# Side-chain substitutions in a minibinder against ribosomal protein bS6

The surface that the binder covers is a face of β-sheet, together with an adjoining loop, on the small ribosomal subunit protein bS6 from Thermodesulfobacteriota. Aromatic and aliphatic side chains lie at its centre, with charged ones around them. All structures here are models, and each effect on binding comes from computation rather than experiment.

Target sequence: MELRYYDTFYLLHPDLNDEERQAISEKLQNIVVESGGQVVKIDPWPLKKLAYKVQKQSHGYYVTMEYGAPSDALEEITRNLRLDENVMKFLTTKLSDAFDPALIAESREASSPEETAGEAAAPAESGEGE

Starting sequence of the 76-residue minibinder: QLDLEAYDLEDPDAVYNLDQVYEMFMVGRHIKDERFIRTFERAFKRSIEYYKKIGDKLMLEKSKIYFEEFLKAVAQ

Folding the sequences together gives this model.
Amino acid sequence: MELRYYDTFYLLHPDLNDEERQAISEKLQNIVVESGGQVVKIDPWPLKKLAYKVQKQSHGYYVTMEYGAPSDALEEITRNLRLDENVMKFLTTKLSDAFDPALIAESREASSPEETAGEAAAPAESGEGE
Amino acid sequence: QLDLEAYDLEDPDAVYNLDQVYEMFMVGRHIKDERFIRTFERAFKRSIEYYKKIGDKLMLEKSKIYFEEFLKAVAQ
């Protein structure tokens, strides 16, 4: 029942195309959602050169996933990452003992950029259409 | 507090596997992206916190050594 806040950071094989990388991310997101958790963010990186070869590869795609989940979902996420041959390395870090979507939304509102966008929902934002 | 990462003590890929954290950092140690740096700073600090909490002096010292290596690499 209690959700914890996590960041899972993983490195994907460079030969994967966009669809294959997305499928891996979707599988992990489904595990989070089915456990009663919530995905906050998925941040795929462009191809990066590595300092040394991993599984004979000199490059890879990093992905960051921030999510809230119960601890047993973390075990399943870890198992899926370890068993997938296209995941070359991964690391999960606990960001907080408590995950609350309302607290996350409040933190994002501290900068209030969407408040400006919400007020500018009037069509005049672009202004060029007149 | 034995946090949730301790549940994976038998798993070499667990969140608090210190050698895994260090190896993952070293693969990308040249990356200057703040997201990368922040990820590993958190991970090393969590290791120090964990081993201090459970009283494992050997692993605490190892965690501190790895964190110092991390700080040197970032400062370059």

At the outset, binder M24, F36 and F40 lie against target F9, while binder V27 meets the target loop around A51. Salt bridges join binder E23, R35 and R42 to target K89, D43 and D7, respectively. Each trial alters the running best, initially the starting design, and is compared with it.

## Trial 1: D11L+E23N+F36M

Grafting D11L+E23N+F36M onto the running best leaves its predicted grip about unchanged. In binder helix 4, M36 covers target F9, W45 and Y62 as phenylalanine did, suggesting that a flexible hydrophobic chain can serve here. In helix 3, N23 keeps a backbone hydrogen bond with target Y52 but, being neutral, loses the salt bridge to target K89. Loop position 11 makes no stable contact with either side chain. The starting design is retained.

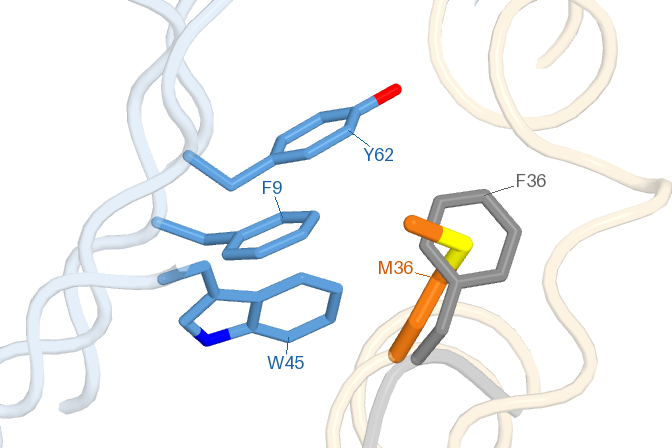
F36M beside target F9, W45 and Y62, with the old side chain gray, the new one orange and target residues blue. Only one of the repeated predictions is pictured each time, with dashes for its possible hydrogen bonds; the text counts only contacts that most of the models share.

## Trial 2: L4Y+F40W+R42F

Introducing L4Y+F40W+R42F brings a large decline in predicted binding, and the complex can no longer be modelled reliably. In the starting design, binder L4 has no lasting target contact, F40 rests on target F9 and L91, and R42 pairs with target D7. Tryptophan may crowd the hydrophobic centre, and phenylalanine cannot form a salt bridge, but these effects cannot be separated.

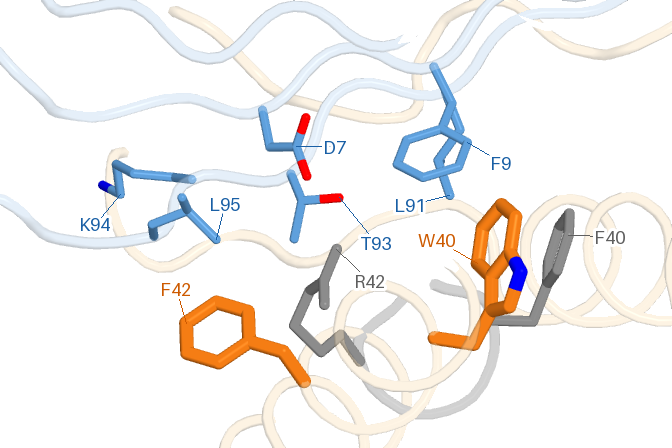
R42F and F40W with target D7, F9, L91 and L95.

## Trial 3: E23V+V27I+F40Y

Judged against the running best, the E23V+V27I+F40Y variant has a far looser predicted hold. Its placement on the target is uncertain, so only the old contacts offer clues. The substitutions remove the charge facing target K89, enlarge the residue against target L50, Y52 and V54, and add a hydroxyl near target F9 and L91. Enlarging binder position 40 is common to this trial and the previous one, which makes it a suspect.

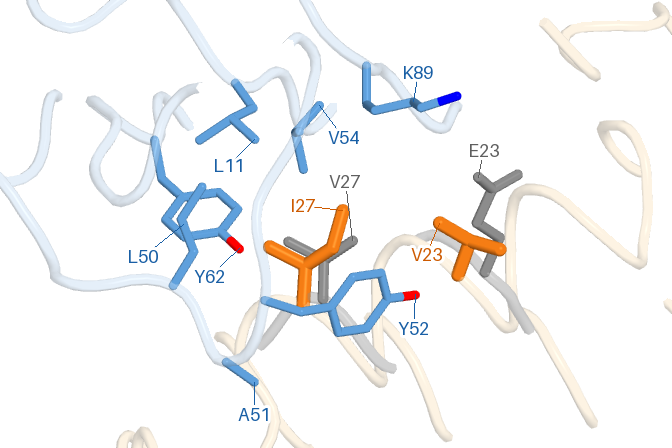
V27I and E23V with target L50, A51, Y52, V54 and K89.

## Trial 4: D8E

D8E has an essentially neutral influence on predicted binding. This position in binder helix 1 keeps its negative charge and has no persistent target contact at either length. The substitution is not adopted.

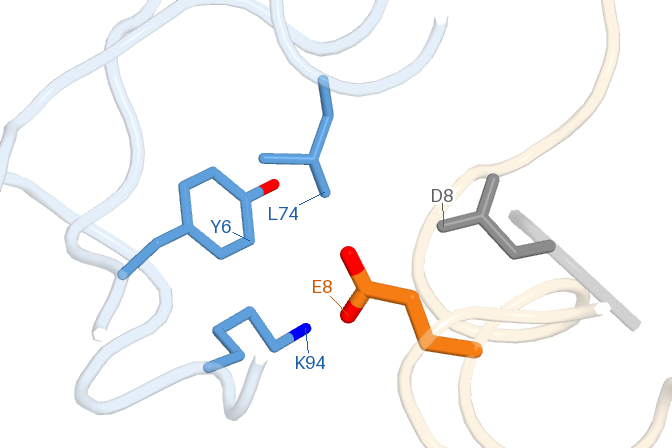
D8E with target Y6, L74 and K94, the old binder overlaid on the new pose.

## Trial 5: F36Y+A43V+R46F

Adding F36Y+A43V+R46F to the running best loosens its modelled grip. All three lie in binder helix 4. Y36 retains target F9, W45 and Y62, and V43, like alanine, only grazes target L91 and T93. F46 removes a positive charge from beside target K94 but finds no stable partner. The binder shifts, and the contacts do not identify a cause for the decline.

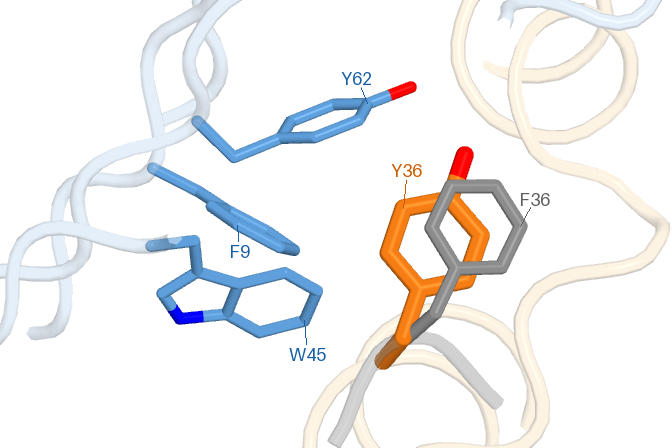
F36Y with target F9, W45 and Y62.

## Trial 6: V15N+R42L+A43S

With V15N+R42L+A43S, predicted binding declines. Binder L42 lies against target T93 and L95 but gives up the salt bridge to target D7, while S43 gains a hydrogen bond to T93. Position 15, in helix 2, remains without a steady partner. Binder R35, F36 and T39 also lose packing, so the new contacts may not repay a poorer fit along helix 4.

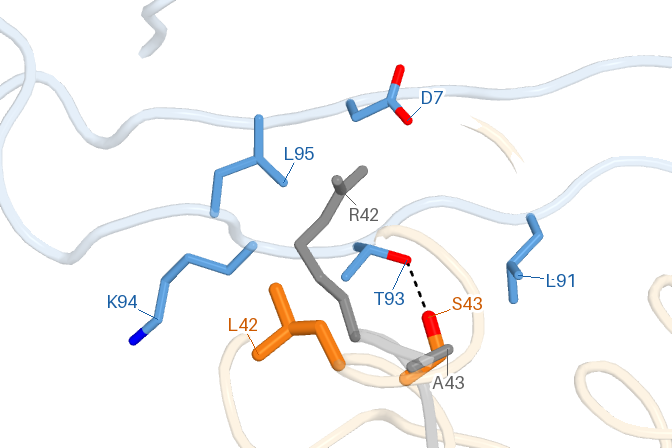
R42L and A43S with target D7, L91, T93 and L95.

## Trial 7: R29M+F40W+R46F

The R29M+F40W+R46F variant is predicted to hold the target far more loosely than the running best, and no dependable binding arrangement emerges. Beforehand, binder loop residue R29 touches target A51, F40 sits on target F9 and L91, and R46 lies near target K94. R46F did not prevent a pose in trial 5, so suspicion again falls on a larger ring at position 40, although it is not isolated.

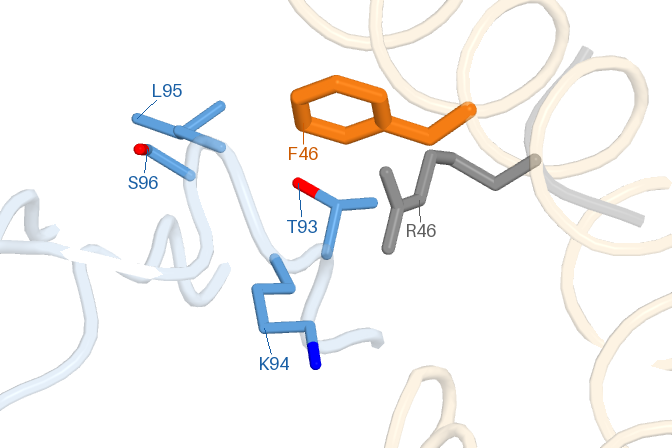
R46F with target T93, K94, L95 and S96.

## Trial 8: E5D+R42A+R46H

E5D+R42A+R46H disfavors binding in the model. Alanine at binder position 42 loses both the salt bridge to target D7 and the packing on target L95. H46 only brushes target K94, and D5, in helix 1, gains a marginal contact with target R82. The lost arginine contacts at 42 are a plausible cause, though binder H30 also loses its hydrogen bond to the target loop.

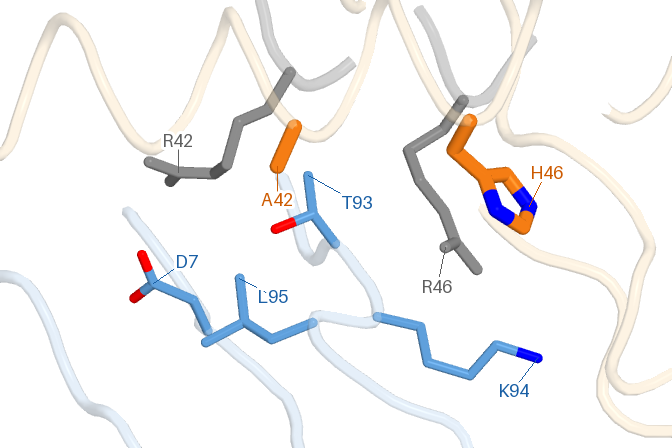
R42A and R46H with target D7, T93, K94 and L95.

## Trial 9: R42H

Grafting R42H alone onto the running best weakens its predicted grip. Histidine, shorter and mostly uncharged, forms no salt bridge with target D7 and scarcely reaches target L95. Arginine probably suits this site because its hydrocarbon stem can rest on the leucine while its charged tip meets the aspartate.

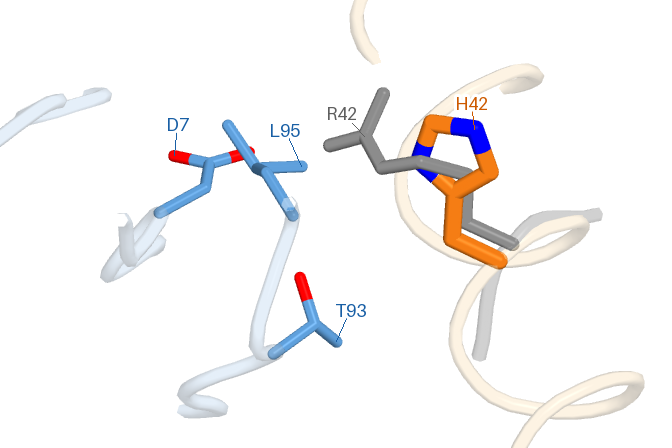
R42H with target D7, T93 and L95.

## Trial 10: R29Y

Introducing R29Y lowers predicted binding. Arginine in this binder loop lies against target A51, whereas tyrosine makes no lasting contact. The binder moves, and its V27 loses contact with target K89. The cost may therefore come from altered seating as well as from the local change.

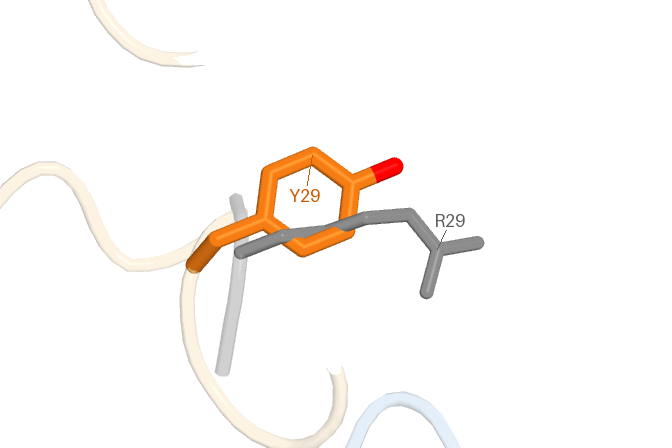
R29Y, with the old binder overlaid on the new pose and no target residue near enough to draw.

## Trial 11: E41T

Compared with the running best, the E41T variant has a firmer predicted hold. Neither side chain at this position in binder helix 4 steadily touches the target. Elsewhere, binder E23 loses its hydrogen bond with target Y52, and binder F36 its packing on target Y62. The contacts do not explain the gain. E41T is carried forward.

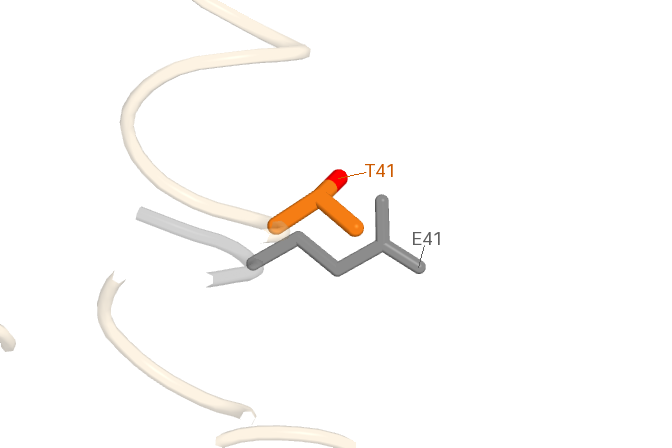
E41T, with no target residue near enough to draw.

## Trial 12: Q1S+V27I+R35Y

Q1S+V27I+R35Y is predicted to disfavor binding. The binder's first residue stays clear of the target, and I27 reproduces the contacts of valine. In helix 4, Y35 packs on target D7, F9, W45 and T64 and hydrogen-bonds to D7, but the salt bridge to target D43 disappears. Binder R42 also loses a salt bridge to target E66 that is present in the running best. Broader packing may be a poor exchange for these charge pairs.

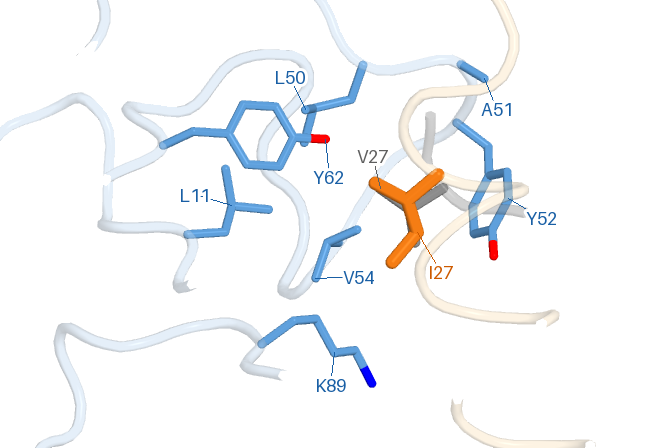
V27I with target L50, A51, Y52, V54 and K89.

## Trial 13: R42Y

Placing R42Y in the running best loosens its computed grip. Tyrosine preserves the packing on target L95 but cannot replace the salt bridges to target D7 and E66. Together with R42H, this suggests that the acidic patch calls for positive charge, and that packing alone is insufficient.

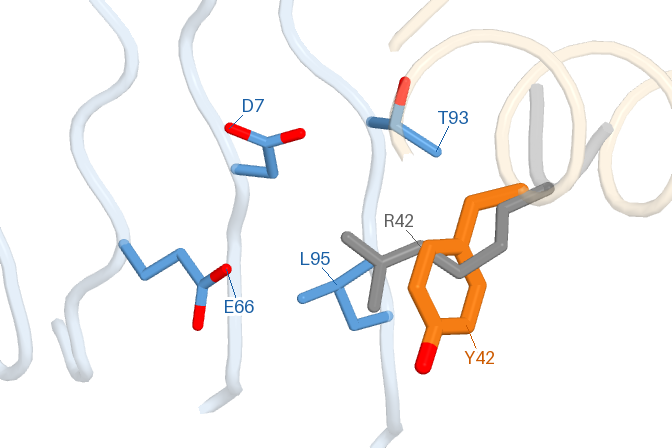
R42Y with target D7, E66, T93 and L95.

## Trial 14: V15L+Q20N+F40I

Introducing V15L+Q20N+F40I improves predicted binding. In the running best, binder V15 touches target T92, and the longer leucine also reaches target Y6 and L74. N20, in helix 3, keeps the hydrogen bond that glutamine makes to the backbone of target F90, without its packing on L91. I40 leaves target F9 and only grazes L91.

The binder settles into a new position, where its E10 hydrogen-bonds to target Y6 and pairs with target K94, and its A43 packs on target L91. Smaller side chains at 20 and 40 may permit this seating, but no substitution can be credited individually. All three are carried forward alongside E41T.

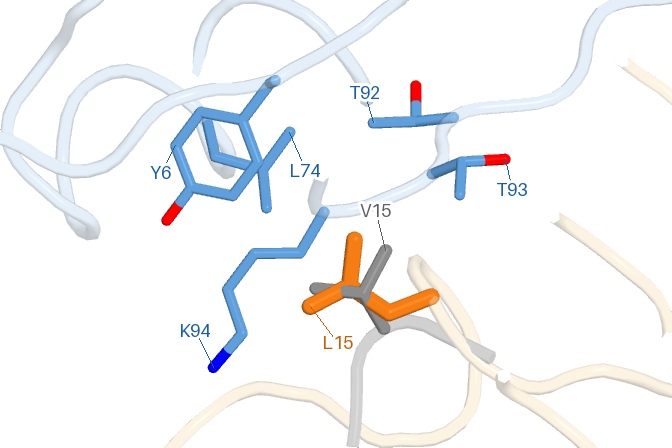
V15L with target Y6, L74 and T92.

## Trial 15: A6P

Judged against the new running best, the A6P variant's modelled hold is looser. Alanine in binder helix 1 just touches target R4, and proline has no stable contact. The pose changes, separating binder E10 from target Y6 and K94, and binder L15 from target T92. Proline lacks a backbone amide hydrogen and may distort the helix that precedes these residues.

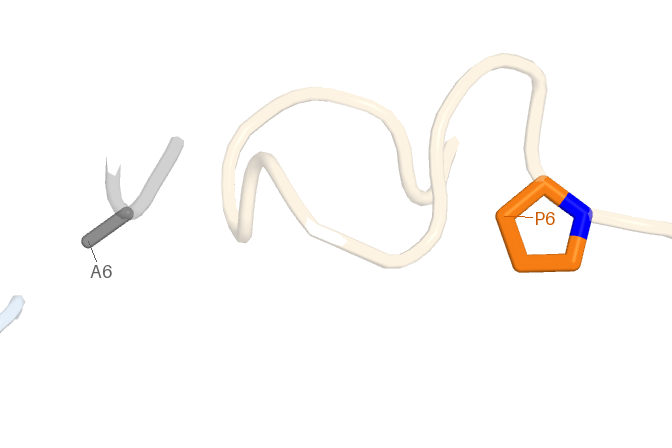
A6P, with the old binder overlaid on the new pose and no target residue near enough to draw.

## Trial 16: R46W

R46W at the edge of the interface disfavors predicted binding. In the running best, binder R46 packs on target T93 and hydrogen-bonds to the backbone of target K94 and L95. Tryptophan merely lies against K94, the binder shifts, and its E10 loses the links to target Y6 and K94. Arginine's reach and hydrogen-bond donors appear better suited to this stretch of backbone.

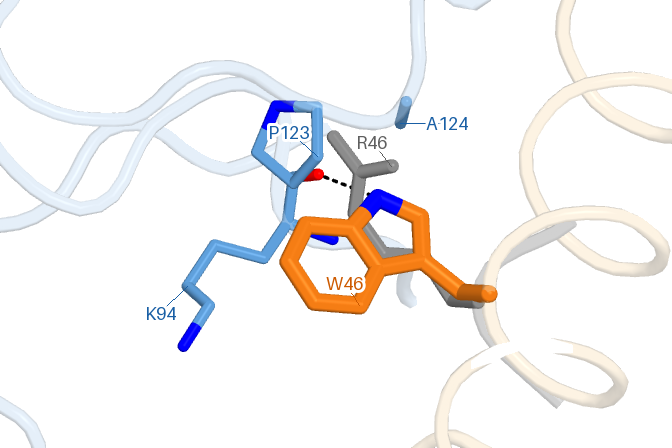
R46W with target K94, P123 and A124, the old binder overlaid on the new pose.

## Trial 17: A43S

Grafting A43S onto the running best reduces its expected grip. Serine gains a hydrogen bond to target T93 but gives up alanine's packing on target L91, and binder E10 loses its hydrogen bond to target Y6. A hydroxyl must shed water to enter an interface, and the new bond may not cover that cost.

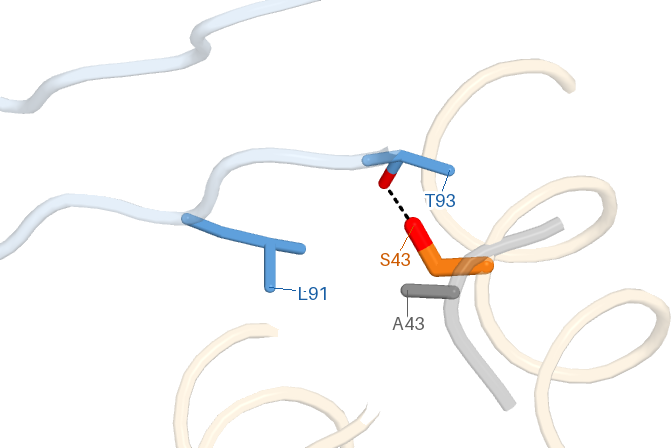
A43S with target L91 and T93.

## Trial 18: N20L

Introducing N20L produces a decline in predicted binding. Leucine cannot make the side-chain hydrogen bond from binder position 20 to the backbone of target F90, and it hardly touches target L91. The binder moves, and its E10 again loses target Y6 and K94. The amide seems to help fix the binder in register with this strand.

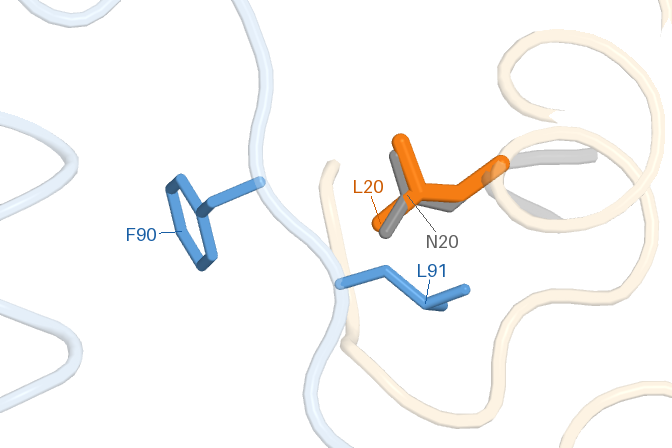
N20L with target F90 and L91.

## The resulting design

The best design overall comes from trial 14 and carries V15L+Q20N+F40I+E41T. Its interface is modelled with confidence, and it is predicted to bind far better than the starting design.

Final sequence: QLDLEAYDLEDPDALYNLDNVYEMFMVGRHIKDERFIRTITRAFKRSIEYYKKIGDKLMLEKSKIYFEEFLKAVAQ

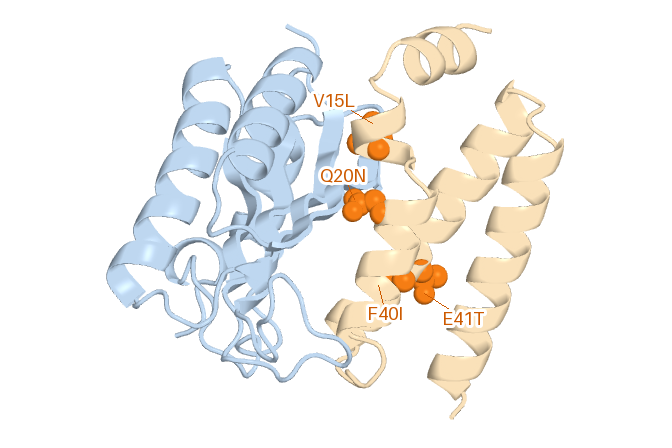
The whole final complex, with the target pale blue, the binder pale orange and side chains that differ from the start as orange spheres.

## What the target wants from a binder

The predictions favor hydrophobic coverage of the sheet. Binder M24 and F36 cover target F9 and its neighbours, V27 packs on the target loop and bonds to the backbone of A51, and L15 reaches target Y6 and L74. Alanine at binder position 43, against target L91, fares better than serine. Isoleucine at 40 belongs to the best design, whereas tryptophan and tyrosine there accompany the largest losses, always alongside other substitutions.

Around this centre, the models favor specific polar partners: arginine at binder position 42 for target D7, arginine at 46 for the backbone of target K94 and L95, and an amide at 20 for the backbone of target F90. Single substitutions support each of these. Salt bridges from binder E10 to target K94 and from binder R35 to target D43 also appear worth preserving, on less direct evidence, while the one from binder E23 to target K89 may be dispensable. Threonine is favored over glutamate at binder position 41, for no evident structural reason.

The predictions argue against exchanging the interface arginines for aromatic residues, placing proline at binder position 6, or accepting a new contact at the expense of an established charge pair or hydrophobic fit.